An antibody Fv against an Mrr-like N-terminal domain

The binder covered a mostly helical surface of the Mrr-like N-terminal domain of a restriction system protein from Pseudomonadota. Aromatic side chains lay there among arginines and lysines.

Target sequence: MSVTRSDLTPWILTALNDLGGEAKIVTIAKHIWDKHENDLRSAGDLFYTWQYDMRWAAMKLRQSGKLAASDDTERGRWAIKK

Starting Fv: VH: DVQLQESGPSLVKPSQTLSLTCSVTGDSVTSDIWSWIRKFPGNRLEYMGYVSYLGIAYYNPSLKSRISITRDTSKNQYYLDLNSVTTEDTATYYCANLDLDYWGQGTLVTVSA VL: DIVLTQSPATLSVTPGNSVSLSCRASQSVEQFLHWYQQKSHESPRLLIKFATTRLSGIPSRFSGSGSGTDFTLSINSVETEDFGMYFCQQSFTLPVTFGGGTKLEIK

Predicted complex (target, then binder):
């Protein structure tokens, strides 16, 4: 398996779309885990770091205009940019 | 309004385990990634590790098998255990969230015979 | 580990003058570089996140610039309350690492 932290960006967007466009980060993480557990378990160090790396991925998504700015949502929540 | 407060002993003997508690108020321990950081005499800061949204721990390789970070979601607390301490582990220990914009007040732990 | 080198180690300044503090990373951290102030007997206080974004409540005399490996924290018209330690920190790669700090002191 060649999963890297860059795979988290599409996974976050898919999770948010499935969850109605906005969700608690812990809920997004659970959604990703439920869909990608086998990939993550086989990902070496990423198995331990992927939830930290979700925040890197979120910054990439904000930079590309796909995720709402952090001050546009409550603490601990992410939302797709409208 | 997130607040973090460290608690635990201020003096630990060499070879013992240093155990600290961080109490989180104003936020759920599942809503962020929660860190332990320490500051040595001489102002050097070291990131020790974290416990994540789903409870996965990460440890700085410099601490390897000596460190354990756990949490209790029902108490809204997370914990540091550092095994086999030496005088070089004397530091001020802080709990903080991942973004390091919320910090506890810090607790000085002295390791001395 | 990514090493962050801060310079100078100590910076003496007369209040009212402006200063710049440097942080250099051993490899690119893009914009995942953050600045903290720590006064005596206090916890670190985040000033600037992601190289340039000042947190709410931080005075406008603080500003950050840079990307990649070279970063600067600027303080225009230093006030007496600004004296203390300043640290940079990167979040691009685990483990999180900090610079050695710059002490800002009265001249």
């Amino acid at each position: 398996m060649s999963v890297t932290r860059s795979d988290l960006t599409p996974w976050i967007l898919t999770a948010l779309n499935d969850l109605g466009g906005e969700a608690k980060i812990v809920t997004i993480a659970k959604h990703i885990w439920d869909k990608h557990e086998n990939d993550l378990r086989s990902a070496g160090d990423l198995f331990y770091t992927w939830q930290y790396d979700m925040r890197w991925a979120a910054m990439k998504l904000r930079q590309s205009g796909k995720l709402a700015a952090s001050d546009d949502t409550e603490r601990g929540r992410w939302a797709i940019k409208k | 309004d997130v607040q973090l407060q460290e608690s635990g002993p201020s003096l630990v003997k060499p070879s013992q385990t240093l155990s600290l508690t961080c109490s989180v108020t104003g936020d759920s321990v599942t809503s962020d990634i929660w860190s332990w950081i320490r500051k040595f005499p001489g102002n050097r800061l070291e990131y020790m590790g974290y416990v994540s949204y789903l409870g996965i721990a990460y440890y700085n390789p410099s601490l390897k098998s000596r460190i354990s970070i756990t949490r209790d979601t029902s108490k809204n607390q997370y914990y540091l255990d550092l095994n086999s301490v030496t005088t070089e582990d004397t530091a001020t220990y802080y709990c903080a969230n991942l973004d390091l914009d919320y910090w506890g007040q810090g607790t000085l732990v002295t390791v001395s015979a | 580990d990514i090493v962050l080198t801060q310079s100078p180690a100590t910076l003496s300044v007369t209040p009212g003058n402006s200063v710049s503090l440097s942080c250099r990373a051993s490899q690119s951290v893009e914009q995942f570089l953050h600045w903290y102030q720590q006064k005596s007997h206090e916890s670190p206080r985040l000033l600037i996140k992601f190289a340039t974004t000042r947190l709410s409540g931080i005075p406008s005399r603080f500003s950050g610039s840079g990307s990649g490996t070279d970063f600067t924290l600027s303080i225009n018209s230093v006030e007496t309350e600004d004296f203390g330690m300043y640290f940079c920190q990167q979040s691009f790669t685990l483990p999180v690492t900090f610079g050695g700090g710059t002490k800002l002191e009265i001249k």

Every structure and binding effect described here was computed, and none was measured. Binder residues are marked VH or VL and numbered sequentially along each chain; unmarked residues belong to the target.

At the start, the VH loops surrounded Gln51 and Tyr52, while VH aspartates paired with Arg55 and Arg75. The VL loops covered Trp56, Met59 and Lys60. This design was the first running best.

The first candidate changed VH leucine 54 to tyrosine, VL glutamate 30 to methionine and VL phenylalanine 92 to leucine, and was predicted to bind worse than the running best. VH Leu54 had touched Ala29, Lys30, Trp50 and Gln51; the tyrosine reached only Lys30. The neutral methionine could not keep the salt bridge to Lys60, and VL Leu92 lost Trp56. Any of these losses could have mattered.

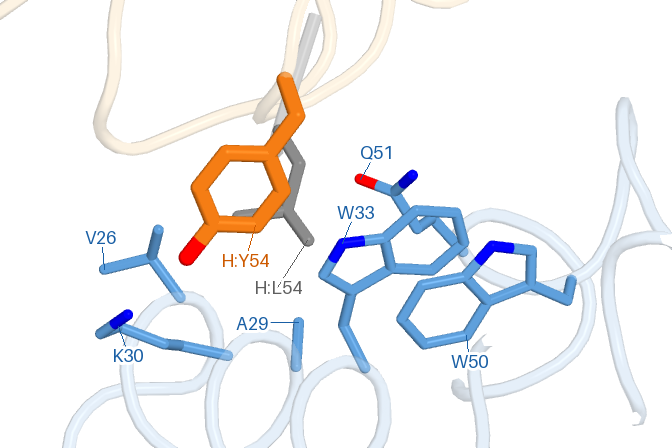
VH leucine 54 to tyrosine near Ala29, Lys30, Trp50 and Gln51, with the old side chain gray, the new one orange and target residues blue. Only one of the repeated predictions is pictured each time, with dashes for its possible hydrogen bonds; a bond that most other predictions lack is treated as absent in the text.

Carrying VL phenylalanine 32 to isoleucine and VL phenylalanine 92 to tyrosine, the binder was predicted to attach more firmly. Both positions lost Trp56, although VL Ile32 still touched Met59 and VL Tyr92 kept the backbone hydrogen bond to Arg5. The contacts did not explain the gain. Both substitutions entered the running best.

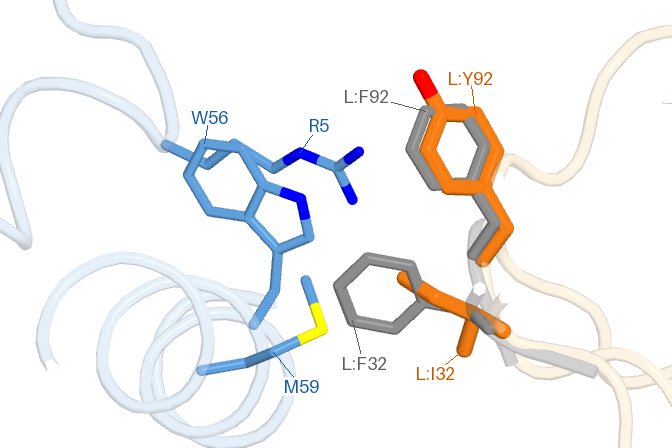
VL phenylalanine 92 to tyrosine and VL phenylalanine 32 to isoleucine, with Arg5, Trp56 and Met59.

The next candidate combined VH tyrosine 50 to phenylalanine with VH tyrosine 53 to arginine, and the computed verdict was strongly destabilizing for binding. Without its hydroxyl, VH position 50 lost a hydrogen bond to the Tyr48 backbone. VH Arg53 lost the hydrogen bond to Arg55 and brought like charges together, a plausible penalty. The salt bridge from VH Asp32 to Arg55 also disappeared.

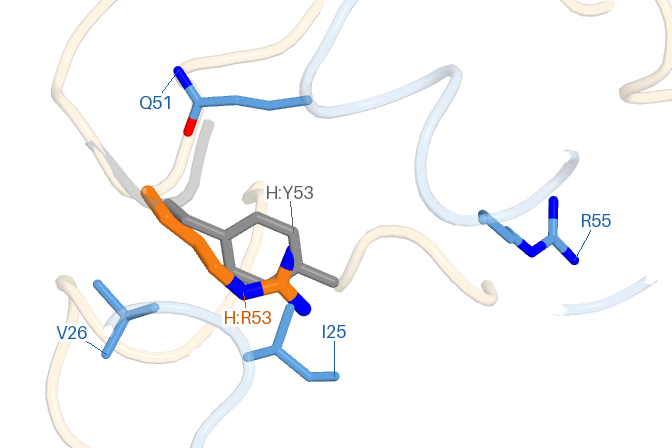
VH tyrosine 53 to arginine, with Ile25, Val26, Gln51 and Arg55.

With VH tyrosine 53 to glutamate and VL isoleucine 32 to phenylalanine, predicted binding improved. The glutamate gave up packing against Ile25 and Gln51 but formed a salt bridge with Arg55, while VH Asp99 lost its own. Both VL Phe32 and VL Tyr92 now lay against Trp56. Charge pairing, aromatic packing or both may have helped, and this candidate became the running best.

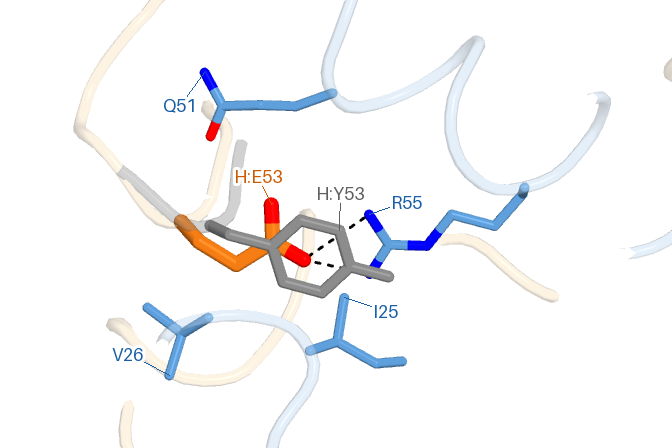
VH tyrosine 53 to glutamate beside Ile25, Val26, Gln51 and Arg55.

After VH serine 52 to phenylalanine and VH glutamate 53 to leucine, the modelled hold was far looser than that of the running best. The serine's hydrogen bond to Gln51 vanished, and the leucine touched Lys30 instead of Val26, Gln51 and Arg55. The binder shifted on the target, breaking the salt bridges of VH Asp27 and VH Asp32, though others formed. Greasy side chains probably suited these polar partners poorly.

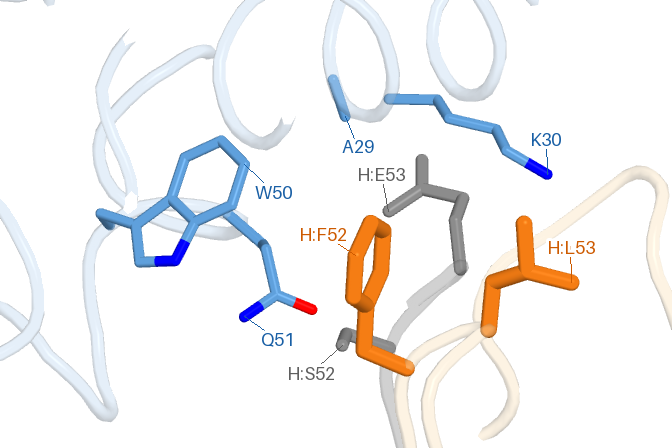
VH glutamate 53 to leucine and VH serine 52 to phenylalanine near Lys30, Trp50 and Gln51, with the old binder laid onto the new pose.

When VH serine 52 to alanine and VH leucine 54 to tyrosine were present, the grip was expected to stay about the same. Alanine still touched Gln51 without the hydrogen bond, suggesting that small size mattered more here than the hydroxyl. The tyrosine left Ala29 and Lys30 but lay against Trp33, Trp50 and Gln51, so it could be accommodated in this setting. The running best was unchanged.

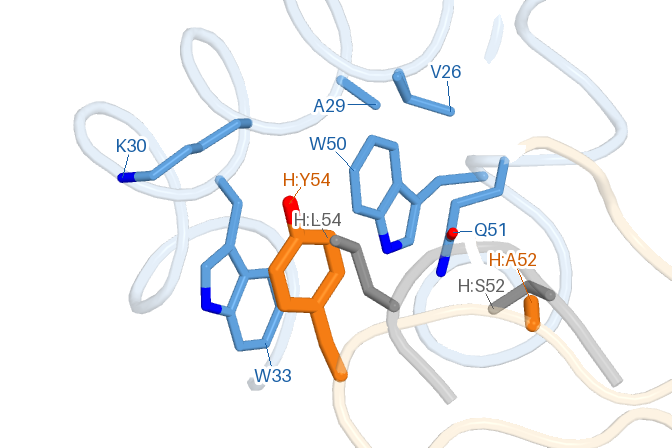
VH leucine 54 to tyrosine and VH serine 52 to alanine near Trp33, Trp50 and Gln51, with the old binder laid onto the new pose.

A candidate with VH isoleucine 33 to phenylalanine and VH tyrosine 50 to asparagine was predicted to bind far worse than the running best. The phenylalanine merely kept the isoleucine's partners, Gln51, Tyr52 and Arg55. The short asparagine lost the bond to the Tyr48 backbone and only grazed Tyr52, and neighboring contacts fell away. Lost reach or added bulk could have been responsible.

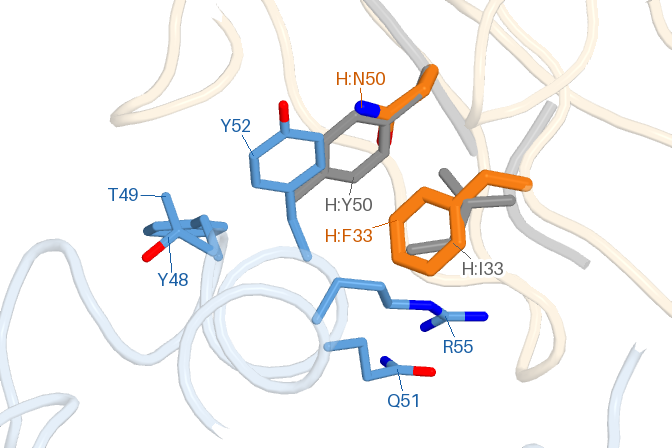
VH isoleucine 33 to phenylalanine and VH tyrosine 50 to asparagine, with Tyr48, Gln51, Tyr52 and Arg55.

Carrying VH serine 31 to glutamate, VH glutamate 53 to tyrosine and VH leucine 98 to serine, the binder was expected to attach more firmly. VH position 31, previously without a steady partner, formed a salt bridge with Lys24. The restored tyrosine packed against Ile25, Val26 and Gln51 and hydrogen bonded to Arg55. VH Ser98 traded contact with Tyr52 for a hydrogen bond to Arg55, and VH Asp99 regained its salt bridge there. No substitution could be credited alone, and all were carried into the running best.

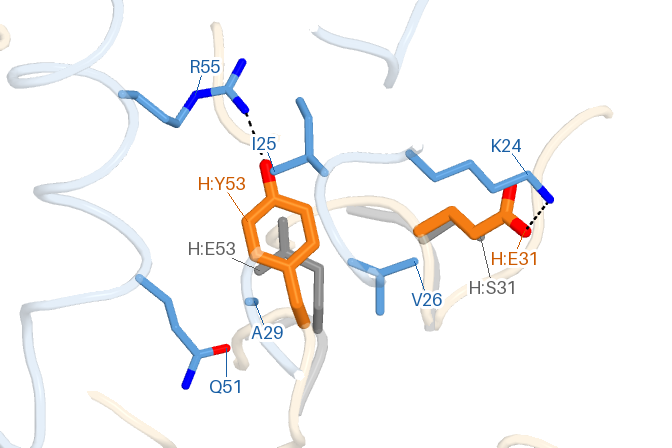
VH glutamate 53 to tyrosine and VH serine 31 to glutamate, with Lys24, Ile25, Val26, Gln51 and Arg55.

For VH leucine 54 to threonine with VL phenylalanine 50 to tyrosine, the computed verdict was destabilizing. Threonine added a hydrogen bond to Gln51 but gave up the leucine's packing against Ala29, Lys30, Trp33, Trp50 and Gln51. VL position 50 touched Met59 as before. The new bond probably did not repay the lost nonpolar contact.

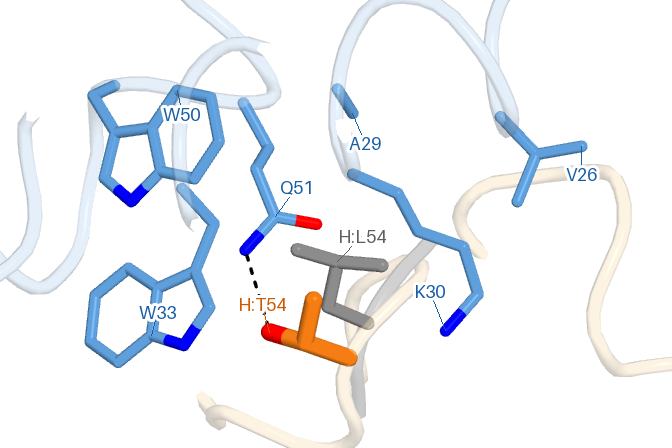
VH leucine 54 to threonine amid Ala29, Lys30, Trp33, Trp50 and Gln51.

With VH isoleucine 33 to tryptophan, VH tyrosine 53 to phenylalanine and VH serine 98 to leucine, predicted binding weakened sharply. The tryptophan spread onto Ile25, Val26, Ala29 and Arg55, while VH Phe53 moved toward Lys30, apparently crowded out. VH positions 53 and 98 both lost their hydrogen bonds to Arg55, and VH Glu31 no longer packed against Lys24. The large ring's extra contacts did not make up the difference.

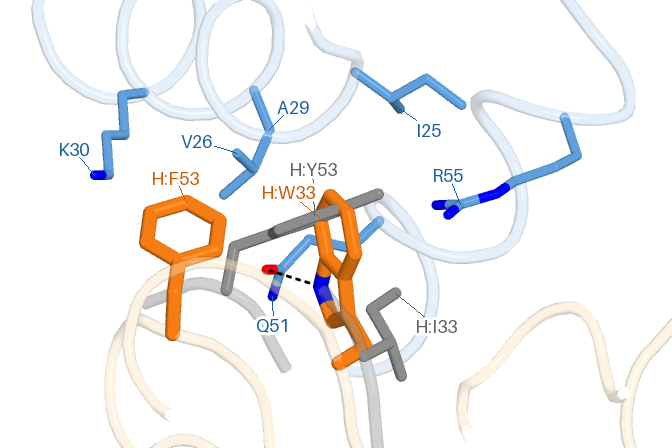
VH tyrosine 53 to phenylalanine and VH isoleucine 33 to tryptophan near Ile25, Val26, Gln51 and Arg55, with the old binder laid onto the new pose.

Judged against the running best, a candidate with VH aspartate 32 to serine and VH tyrosine 53 to phenylalanine had a looser modelled hold. The serine found no lasting partner in place of the salt bridge to Arg75. Phenylalanine preserved the tyrosine's packing but could not hydrogen bond to Arg55. Each substitution thus removed a polar partner from a target arginine, a likely cause of the decline.

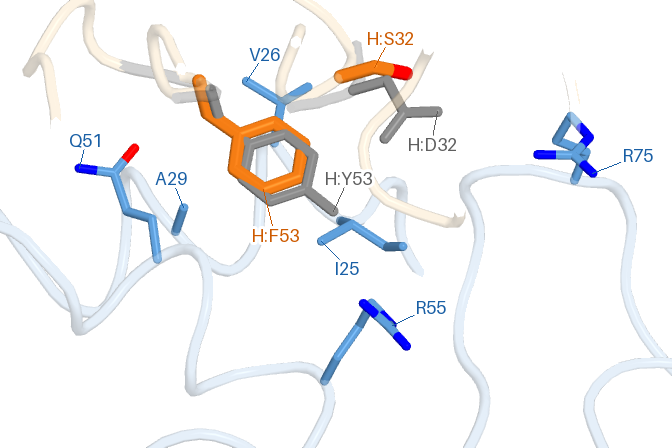
VH tyrosine 53 to phenylalanine and VH aspartate 32 to serine, with Gln51, Arg55 and Arg75.

Given VH threonine 30 to valine and VH serine 98 to glycine, the grip was expected to remain much the same. VH position 30 only brushed Val26 either way. Glycine lost the serine's hydrogen bond to Arg55 and hardly reached the target, which suggested that this bond was dispensable. Neither substitution was kept.

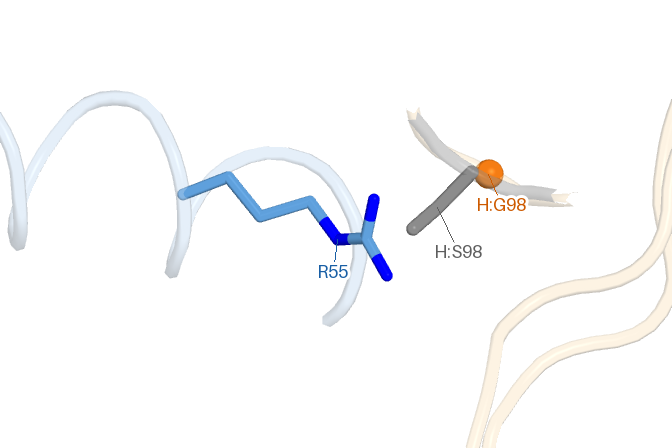
VH serine 98 to glycine beside Arg55.

The candidate with VH threonine 30 to asparagine, VH isoleucine 56 to valine and VL phenylalanine 32 to leucine was predicted to bind worse than the running best. VH position 30 remained marginal. The shorter valine kept Tyr48 but lost Phe47, VL Leu32 kept Met59 but lost Trp56, and VL Gln31 lost a hydrogen bond to Gln63. Thinner coverage of the target's aromatic rings was a plausible cause.

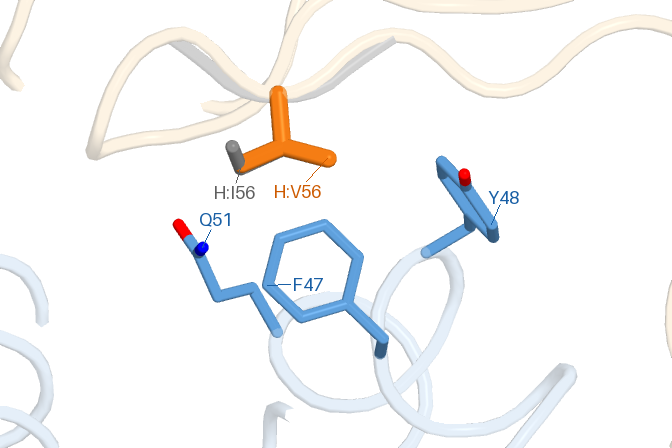
VH isoleucine 56 to valine, with Phe47, Tyr48 and Gln51.

Carrying VH glutamate 31 to tryptophan and VL serine 91 to phenylalanine, the binder was predicted to attach about as firmly as before. Tryptophan lost the salt bridge but still lay against Lys24, so packing along the lysine may have served in place of charge. VL Phe91 lost the backbone hydrogen bond to Tyr52 and scarcely touched it. The running best stood.

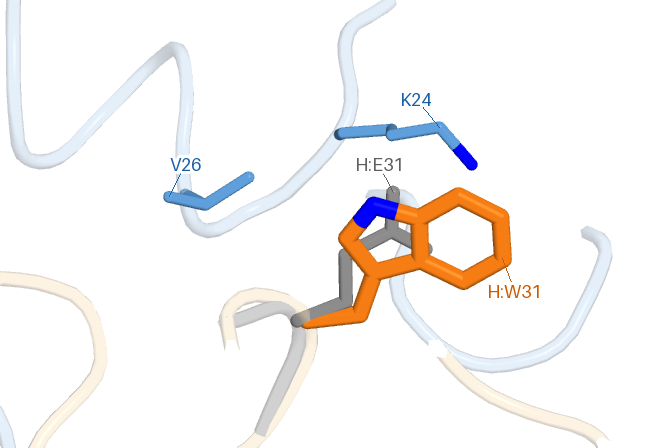
VH glutamate 31 to tryptophan near Lys24 and Val26.

For VH tyrosine 53 to phenylalanine with VL phenylalanine 32 to leucine, the computed effect on binding was destabilizing. The ring at VH position 53 again kept its packing but lost the hydrogen bond to Arg55. This time VL Leu32 held Trp56 and lost Met59, apparently too small to span both. Each substitution had appeared in other weakened candidates, but neither was tested alone.

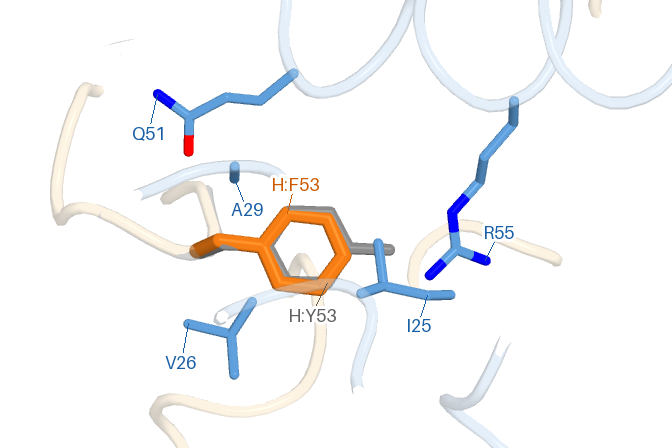
VH tyrosine 53 to phenylalanine, with Ile25, Val26, Gln51 and Arg55.

The best design overall came from the eighth candidate. Its net substitutions were VH serine 31 to glutamate, VH leucine 98 to serine and VL phenylalanine 92 to tyrosine. It was predicted to bind far better than the start, with a confidently modelled interface.

Final Fv: VH: DVQLQESGPSLVKPSQTLSLTCSVTGDSVTEDIWSWIRKFPGNRLEYMGYVSYLGIAYYNPSLKSRISITRDTSKNQYYLDLNSVTTEDTATYYCANSDLDYWGQGTLVTVSA VL: DIVLTQSPATLSVTPGNSVSLSCRASQSVEQFLHWYQQKSHESPRLLIKFATTRLSGIPSRFSGSGSGTDFTLSINSVETEDFGMYFCQQSYTLPVTFGGGTKLEIK

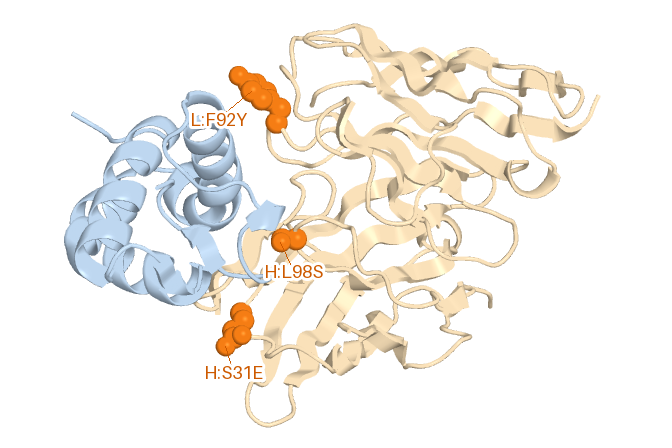
The whole final complex, with the target pale blue, the binder pale orange and side chains that differ from the start as orange spheres.

Taken together, the predictions favored a binder that packed around Gln51 and Tyr52 and offered polar partners to the target's arginines. VH position 53 did best with a side chain able to bond to Arg55, tyrosine or glutamate. The favored setting included tyrosine at VH 50 to reach the Tyr48 backbone, a small residue at VH 52, leucine at VH 54 and isoleucine at VH 33 and VH 56. It also had acids facing Arg75 and Lys60, and aromatic rings at VL 32 and VL 92 over Trp56, although isoleucine at VL 32 appeared in one improved candidate. VH positions 31 and 98 seemed more forgiving.

Because substitutions always came in groups, the cautions remained inferences. The predictions disfavored large rings at VH 33 or VH 52, a positive or purely nonpolar side chain at VH 53, and shorter side chains where the binder covered the target's aromatic residues.